A minibinder against a Galbibacter coenzyme F420-dependent NADP oxidoreductase

The binder covers two loops of the Galbibacter coenzyme F420-dependent NADP oxidoreductase and the helical stretches that follow them, a surface mixing aliphatic, polar and charged side chains. All structures and binding outcomes here are computational estimates, and none has been measured.

Target sequence: MKPKTITIIGEYENFPQILLEDLIAQDLQLLFISAGQQKDARFIEKFDELETLAELEFISCEKQACWEADVIILYNPSVIQSKILERIREVATQKTILIISTQSTTINFKALLPHSKVIEIQEKEIKEDTLNTYFSLGEKKVSTPLDSH

Starting binder, 73 residues: SLVAEVDGKDQKEIVEIMEEFARNNPDALDELEAVYMEFERKKKENGGKAEYYQDMILKTEKVITDFLIRKLQ

Co-folded model of the target and the binder:
Amino acid sequence: MKPKTITIIGEYENFPQILLEDLIAQDLQLLFISAGQQKDARFIEKFDELETLAELEFISCEKQACWEADVIILYNPSVIQSKILERIREVATQKTILIISTQSTTINFKALLPHSKVIEIQEKEIKEDTLNTYFSLGEKKVSTPLDSH
Amino acid sequence: SLVAEVDGKDQKEIVEIMEEFARNNPDALDELEAVYMEFERKKKENGGKAEYYQDMILKTEKVITDFLIRKLQ
């Protein structure tokens, strides 16, 4: 069975640690939009101490990353990034888009992504089981606590 | 520029100017985004007025969002 692909768009350096740890512990392909070699390398260093089952990649093309995705996460999007929504709208058709915001916004994401299943949450609402609430991943991951090394 | 046109005006006038600009200009996005960025800059530089500038940021965000939705229709 091919692992699901999750594409993460936004300032991944600030991505919630609880979600990051949950994602990397699963048999997933994680695509991040590259923020430059230096930032990408600094982000990868976070995984040196963690047991990582997921395969992580950095890609420069948002359209390609969203085309490959089963689920798209938009982390803390702003209206300035609205051109990203235009670029991905076609390739995000019938896909689930989880939008994580740090504060209230007036952006009408459902109207801007009318062909996607848009789920909007606030970062402060995130708990250990948040992903299981919103993603139909089929069987739950084989749950193994991270072993101490 | 739209940034220059709204400079120094009250909140109601600024919103009306932005809304009219968006209605009358099919290529309004870049200038509306410039206004958004200008209010963000002012918010960071004028902590004592942060609530005012945050409110203007949200109003500009709504104008931009409505503009983009209209382009889809």

Initially, binder helix 3 meets target Val79, Ile80 and Lys83. Helix 4 touches target Val79, follows the loop from Thr105 to Asn108, and reaches Ala111, Leu112 and Arg89. Each step mutates the incumbent, the best design so far, and is compared with it.

Variant p.Leu29Tyr is predicted to be a poorer binder. Leu29, in helix 3, rests against target Lys83. The tyrosine variant has no reliably modelled placement, so contacts cannot explain the loss.

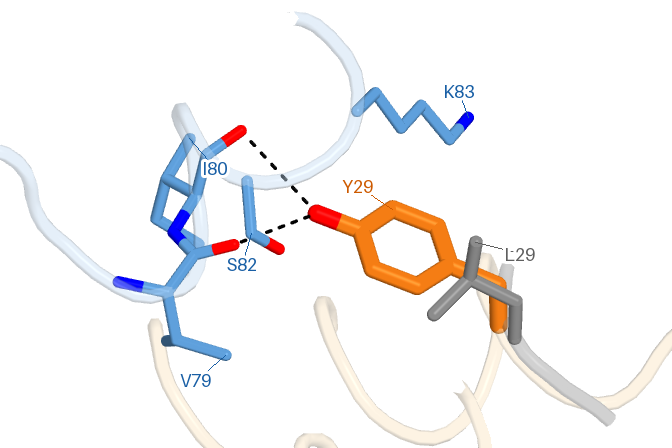
Binder p.Leu29Tyr near target Val79, Ile80, Ser82 and Lys83, with the old side chain gray, the new one orange and target residues blue. These views use one predicted model apiece and draw its polar contacts as dashes; only those that persist from model to model count as bonds in the text.

The next step combines p.Glu33Asp, p.Glu61Ser and p.Ile64Glu, and the computed consequence is a large loss. Binder Glu33 forms a salt bridge with target Lys83, Glu61 hydrogen-bonds to target Thr105 and Thr106, and Ile64 lies against target Val79. No convincing complex emerges. Shorter polar side chains and a charge beside valine are all plausible causes.

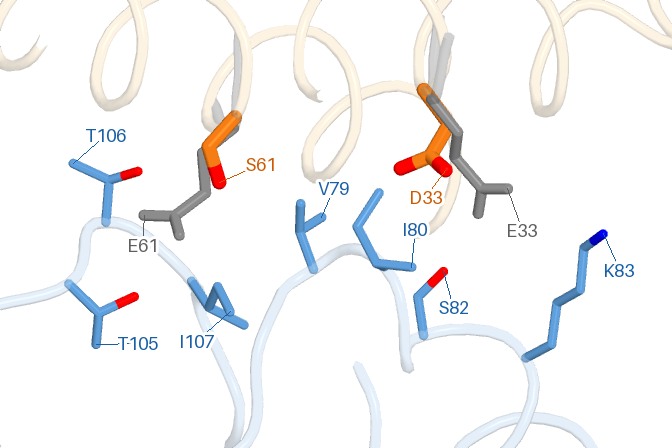
Binder p.Glu61Ser and p.Glu33Asp laid onto the earlier pose, near target Val79, Ile80, Lys83, Thr105 and Thr106.

Taken together, p.Leu29Tyr and p.Leu72Trp may well tighten predicted binding. Binder Tyr29 hydrogen-bonds to target Ser82 and the backbone of Val79 and Ile80. Near the end of helix 4, Trp72 keeps leucine's contacts with target Arg89 and Leu112, adds Leu85 and Glu86, and makes a backbone hydrogen bond to Arg89. The salt bridges from binder Asp30 and Glu33 to target Lys83 disappear. Since tyrosine alone loses, the broad indole may support an arrangement that suits it, although tryptophan is never tested alone. Both mutations enter the incumbent.

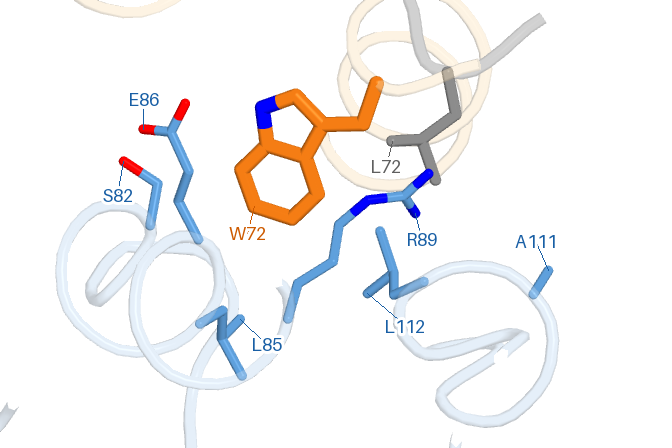
Binder p.Leu72Trp with target Leu85, Glu86, Arg89 and Leu112.

With p.Glu61Ala, predicted affinity falls sharply. From helix 4, Glu61 hydrogen-bonds to target Thr105 and Thr106, including the latter's backbone, and touches Val79 and Ile107. Alanine has neither the reach nor the carboxylate, which probably explains why the variant finds no dependable position.

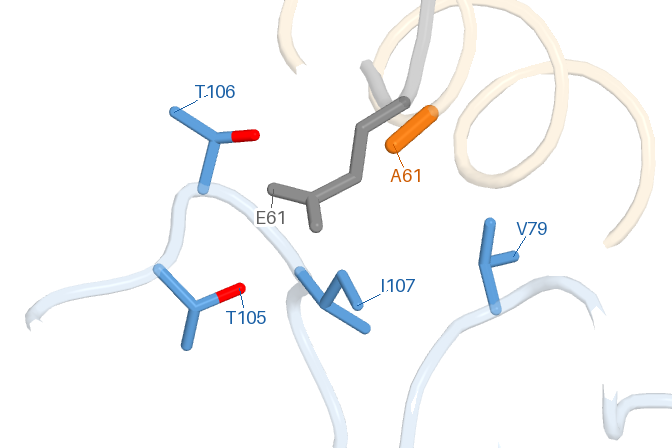
Binder p.Glu61Ala with target Val79, Thr105, Thr106 and Ile107.

Variant p.Gly47Pro behaves much like the incumbent in the prediction. Neither residue makes lasting target contact from this binder loop, which apparently tolerates proline's rigidity. The mutation is not retained.

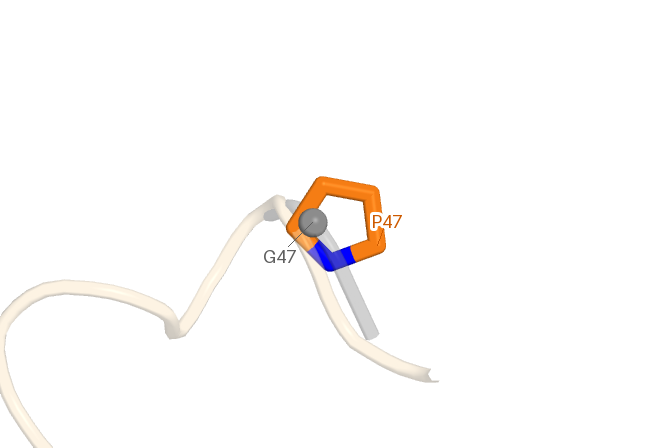
Binder p.Gly47Pro, with no target residue close enough to draw.

For p.Glu33Ile, the computed result is a gain. Binder Glu33, now without its salt bridge, lies against target Ile80. Isoleucine covers both Ile80 and Val79, and binder Tyr36 regains an earlier contact with Val79 while Glu61 loses its own. A hydrocarbon likely suits this nonpolar patch better than an unpaired charge. Ile33 is carried forward.

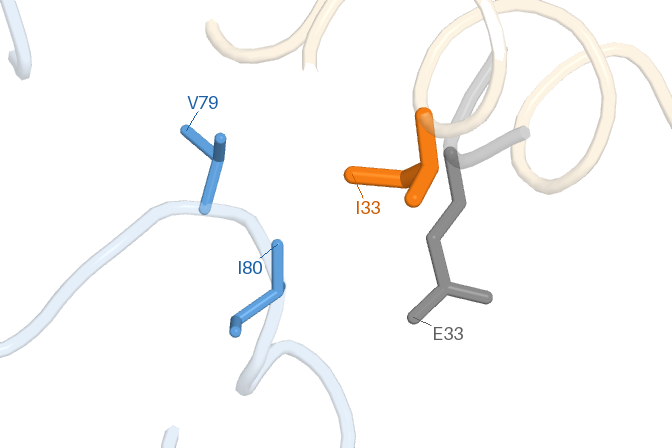
Binder p.Glu33Ile with target Val79 and Ile80.

A variant carrying p.Tyr36Arg, p.Leu58Met and p.Ile69Val is expected to bind far less tightly. Binder Tyr36 covers target Val79 and Ile80, Leu58 meets Thr106, and Ile69 meets Ala111 and Leu112. The variant cannot be placed with confidence. Arginine brings charge to a nonpolar patch, methionine adds flexibility and valine shortens a contact, but their effects cannot be separated.

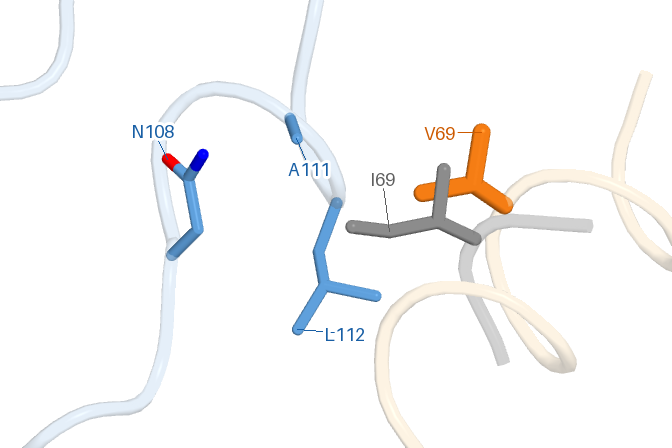
Binder p.Ile69Val with target Asn108, Ala111 and Leu112.

With p.Ile64Val, modelled affinity rises. Both side chains reach target Val79 from helix 4, but with valine, binder Leu58 also touches target Thr105 and Glu61 returns to Val79. Removing one carbon may let the helix settle closer while preserving the hydrophobic contact. Val64 joins the incumbent.

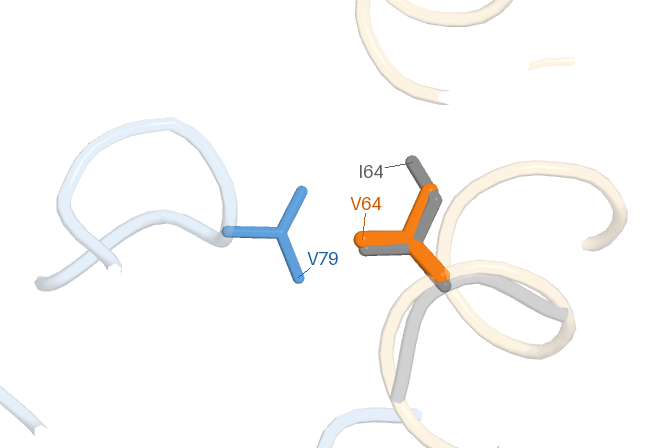
Binder p.Ile64Val with target Val79.

Variant p.Tyr52Phe is computed to be a weaker binder. Neither ring consistently touches the target from this helix 4 position, so the contacts leave the cost of removing the hydroxyl unexplained.

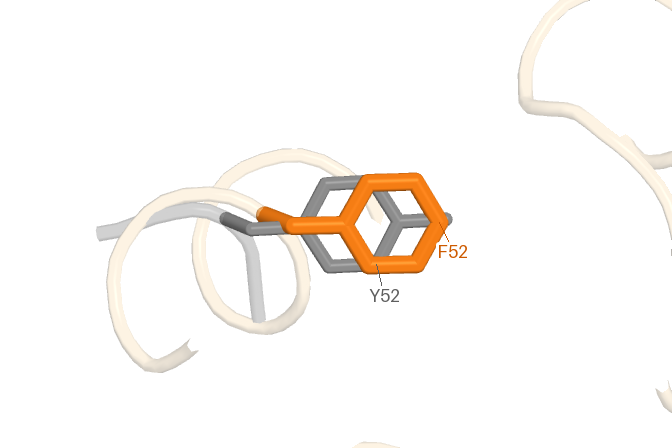
Binder p.Tyr52Phe, with no target residue near enough to show.

The predicted consequence of p.Tyr36Ser is a large loss. Serine gives up the ring's hold on target Val79 and Ile80, and the binder shifts. Binder Ile17 and Phe21 now meet Ile80, while Tyr29 loses its hydrogen bonds. The Tyr36 ring therefore seems to help position helix 3.

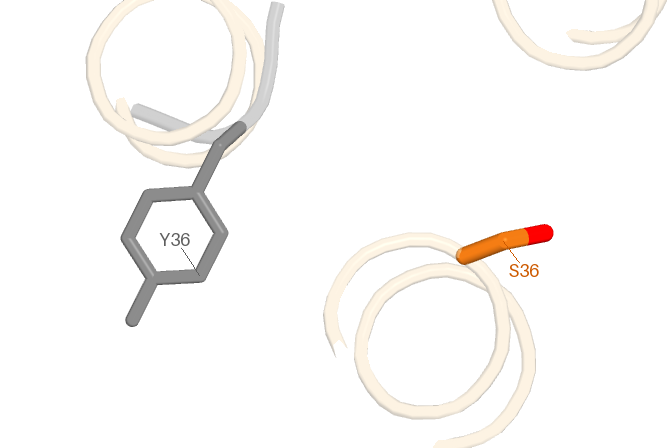
Binder p.Tyr36Ser, with the old binder laid onto the new pose and no target residue close enough to draw.

On its own, p.Leu68Arg is expected to weaken binding greatly. Leu68, in helix 4, sits against target Ser82, and the arginine variant yields no credible complex. A long, charged side chain may be hard to accommodate there.

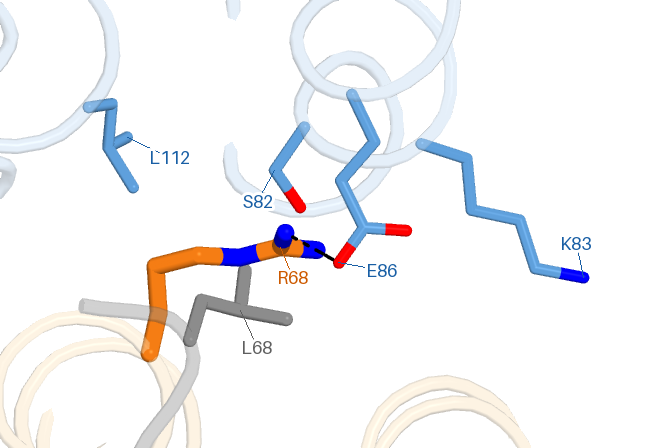
Binder p.Leu68Arg with target Ser82, Lys83, Glu86 and Leu112.

With p.Val64Ser, computed affinity drops steeply. Serine loses target Val79 and the binder moves, parting Tyr29 and Ile33 from target Ile80, and Leu58 from Thr105. Given the gain from isoleucine to valine, this position appears to need a compact side chain that remains hydrophobic.

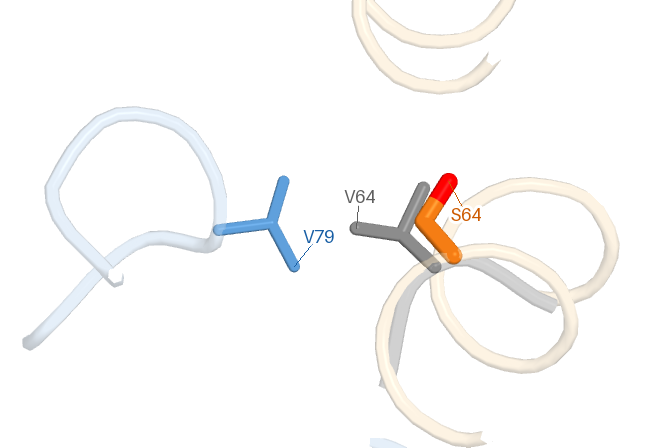
Binder p.Val64Ser with target Val79.

The variant with p.Tyr29Val and p.Gln73Asp is predicted to be severely compromised. Binder Val29 only grazes target Ser82 and cannot replace tyrosine's hydrogen bonds. At the binder's terminus, aspartate loses glutamine's faint contact with target Arg89. The tyrosine seems the greater sacrifice, though neither mutation is isolated.

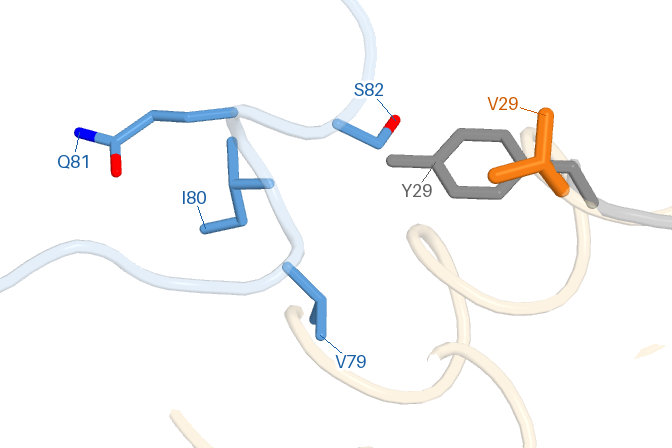
Binder p.Tyr29Val with target Val79, Ile80, Gln81 and Ser82.

Pairing p.Gln54Asp with p.Trp72Glu brings a large computed loss. Binder Gln54 merely brushes target Gln103, whereas Trp72 spreads over Ser82, Leu85, Glu86, Arg89 and Leu112. No reliable arrangement is found. Glutamate could in principle pair with Arg89, but it removes the indole surface and brings like charge near Glu86, making it the likelier cause.

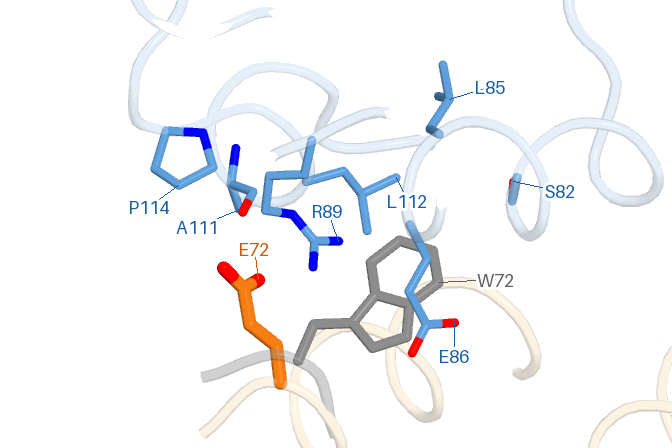
Binder p.Trp72Glu with target Ser82, Leu85, Glu86, Arg89 and Leu112.

Together, p.Lys62Asn and p.Ile69Leu are expected to bind much less tightly. Binder Lys62 has a backbone hydrogen bond to target Thr106, which asparagine hardly contacts. Leu69 still meets target Ala111 and Leu112, but binder Glu61 loses a hydrogen bond to the Ile107 backbone, Thr65 leaves Ile107, and Trp72 leaves Ser82. Either mutation might disturb the seating of helix 4.

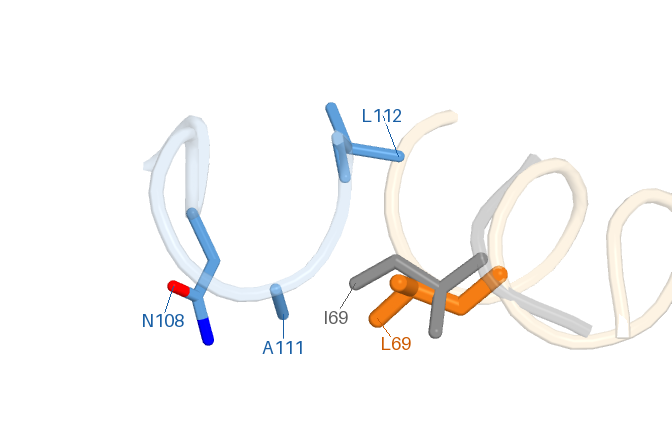
Binder p.Ile69Leu with target Asn108, Ala111 and Leu112.

With p.Tyr29Ile and p.Leu58Gln, predicted affinity falls a long way. Binder Ile29 lacks tyrosine's hydrogen bonds and scarcely reaches target Ser82. Gln58 only skims target Thr106, where leucine covers both Thr105 and Thr106 and makes a backbone hydrogen bond. Binder Ile33 also loses target Val79. Both helices seem to loosen, so neither mutation takes sole blame.

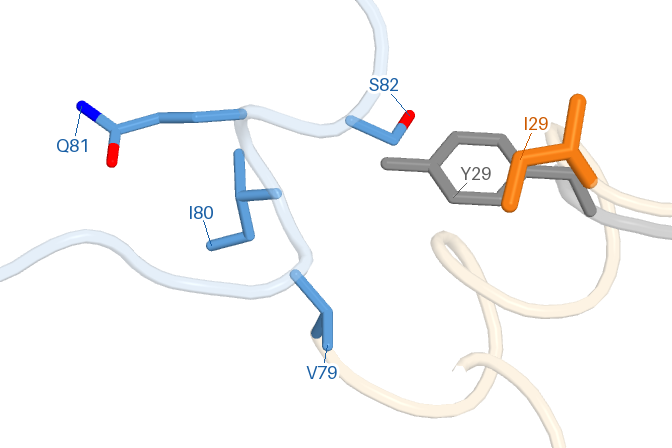
Binder p.Tyr29Ile with target Val79, Ile80, Gln81 and Ser82.

The variant combining p.Met37Leu, p.Asn46Asp and p.Thr65Ser is modelled as an improved binder. In helix 3, Leu37 retains little of methionine's contact with target Ile80, and binder loop position 46 stays clear of the target. In helix 4, Ser65 keeps target Ile107 and trades threonine's packing against Asn108 and Leu112 for a hydrogen bond to the Asn108 backbone. Binder Ile69 gains contact with Asn108, while Glu61 loses its bond to the Ile107 backbone. Serine's new bond is a plausible contributor, but the gain belongs to the combination, and all three are kept.

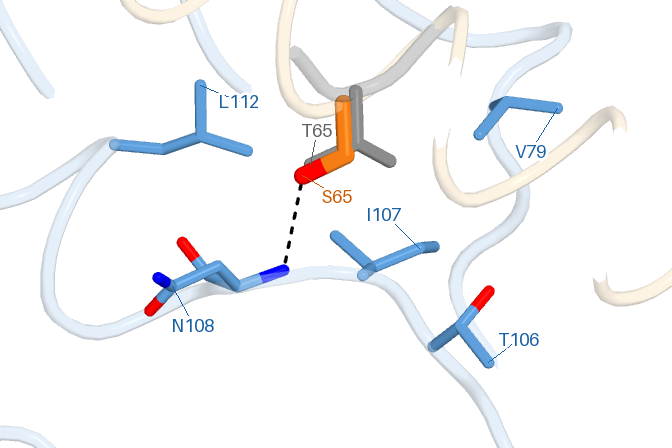
Binder p.Thr65Ser with target Val79, Thr106, Ile107, Asn108 and Leu112.

For p.Gln54Asp, p.Ile69Tyr and p.Trp72Glu together, the predicted consequence is a large loss. As before with these two acidic substitutions, no trustworthy complex forms. The variant removes the binder's broad Trp72 contact and puts a bulky ring where Ile69 fits against target Asn108, Ala111 and Leu112. Because the acidic pair already loses heavily, little can be inferred about Tyr69.

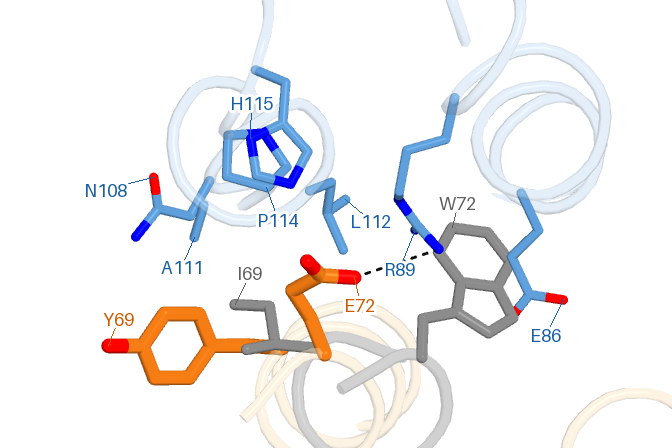
Binder p.Trp72Glu and p.Ile69Tyr with target Glu86, Arg89, Asn108, Ala111 and Leu112.

The best design overall carries p.Leu29Tyr, p.Glu33Ile, p.Met37Leu, p.Asn46Asp, p.Ile64Val, p.Thr65Ser and p.Leu72Trp. It is predicted to bind far better than the starting design, with a confidently modelled interface.

Its sequence: SLVAEVDGKDQKEIVEIMEEFARNNPDAYDELIAVYLEFERKKKEDGGKAEYYQDMILKTEKVVSDFLIRKWQ

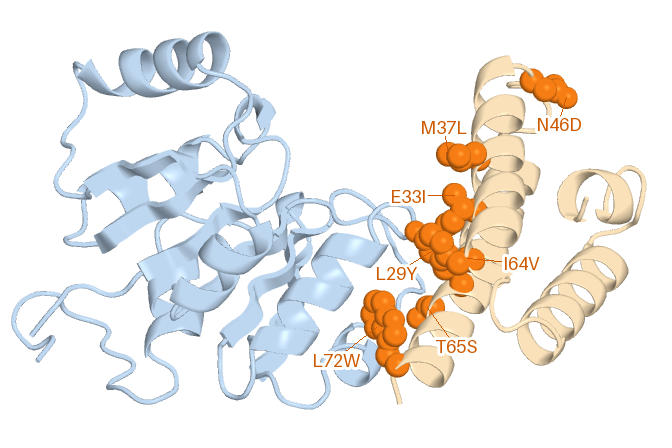
The final complex, with the target pale blue, the binder pale orange and side chains that differ from the start as orange spheres.

The predictions favor hydrophobic cover for target Val79 and Ile80, supplied by binder Ile33, the ring of Tyr36 and a compact Val64. They favor Tyr29 for hydrogen bonds to that loop's backbone and to Ser82, provided it comes with Trp72, whose indole spans target Leu85, Glu86, Arg89 and Leu112. Along the target loop from Thr105 to Asn108, they favor the long, hydrogen-bonding Glu61 and, on evidence from combined mutations only, Leu58, Lys62 and a small hydroxyl at 65. Aliphatic Leu68 and Ile69 complete the interface against target Ser82, Ala111 and Leu112.

The predictions argue against shortening binder Glu61 to alanine, putting serine at 36 or 64, putting arginine at 68, or removing the Tyr52 hydroxyl. Combinations that replace the rings at 29 or 72 also fare badly. The salt bridges to target Lys83 appear dispensable, and the favored designs rely on close nonpolar packing with hydrogen bonds to both target loops.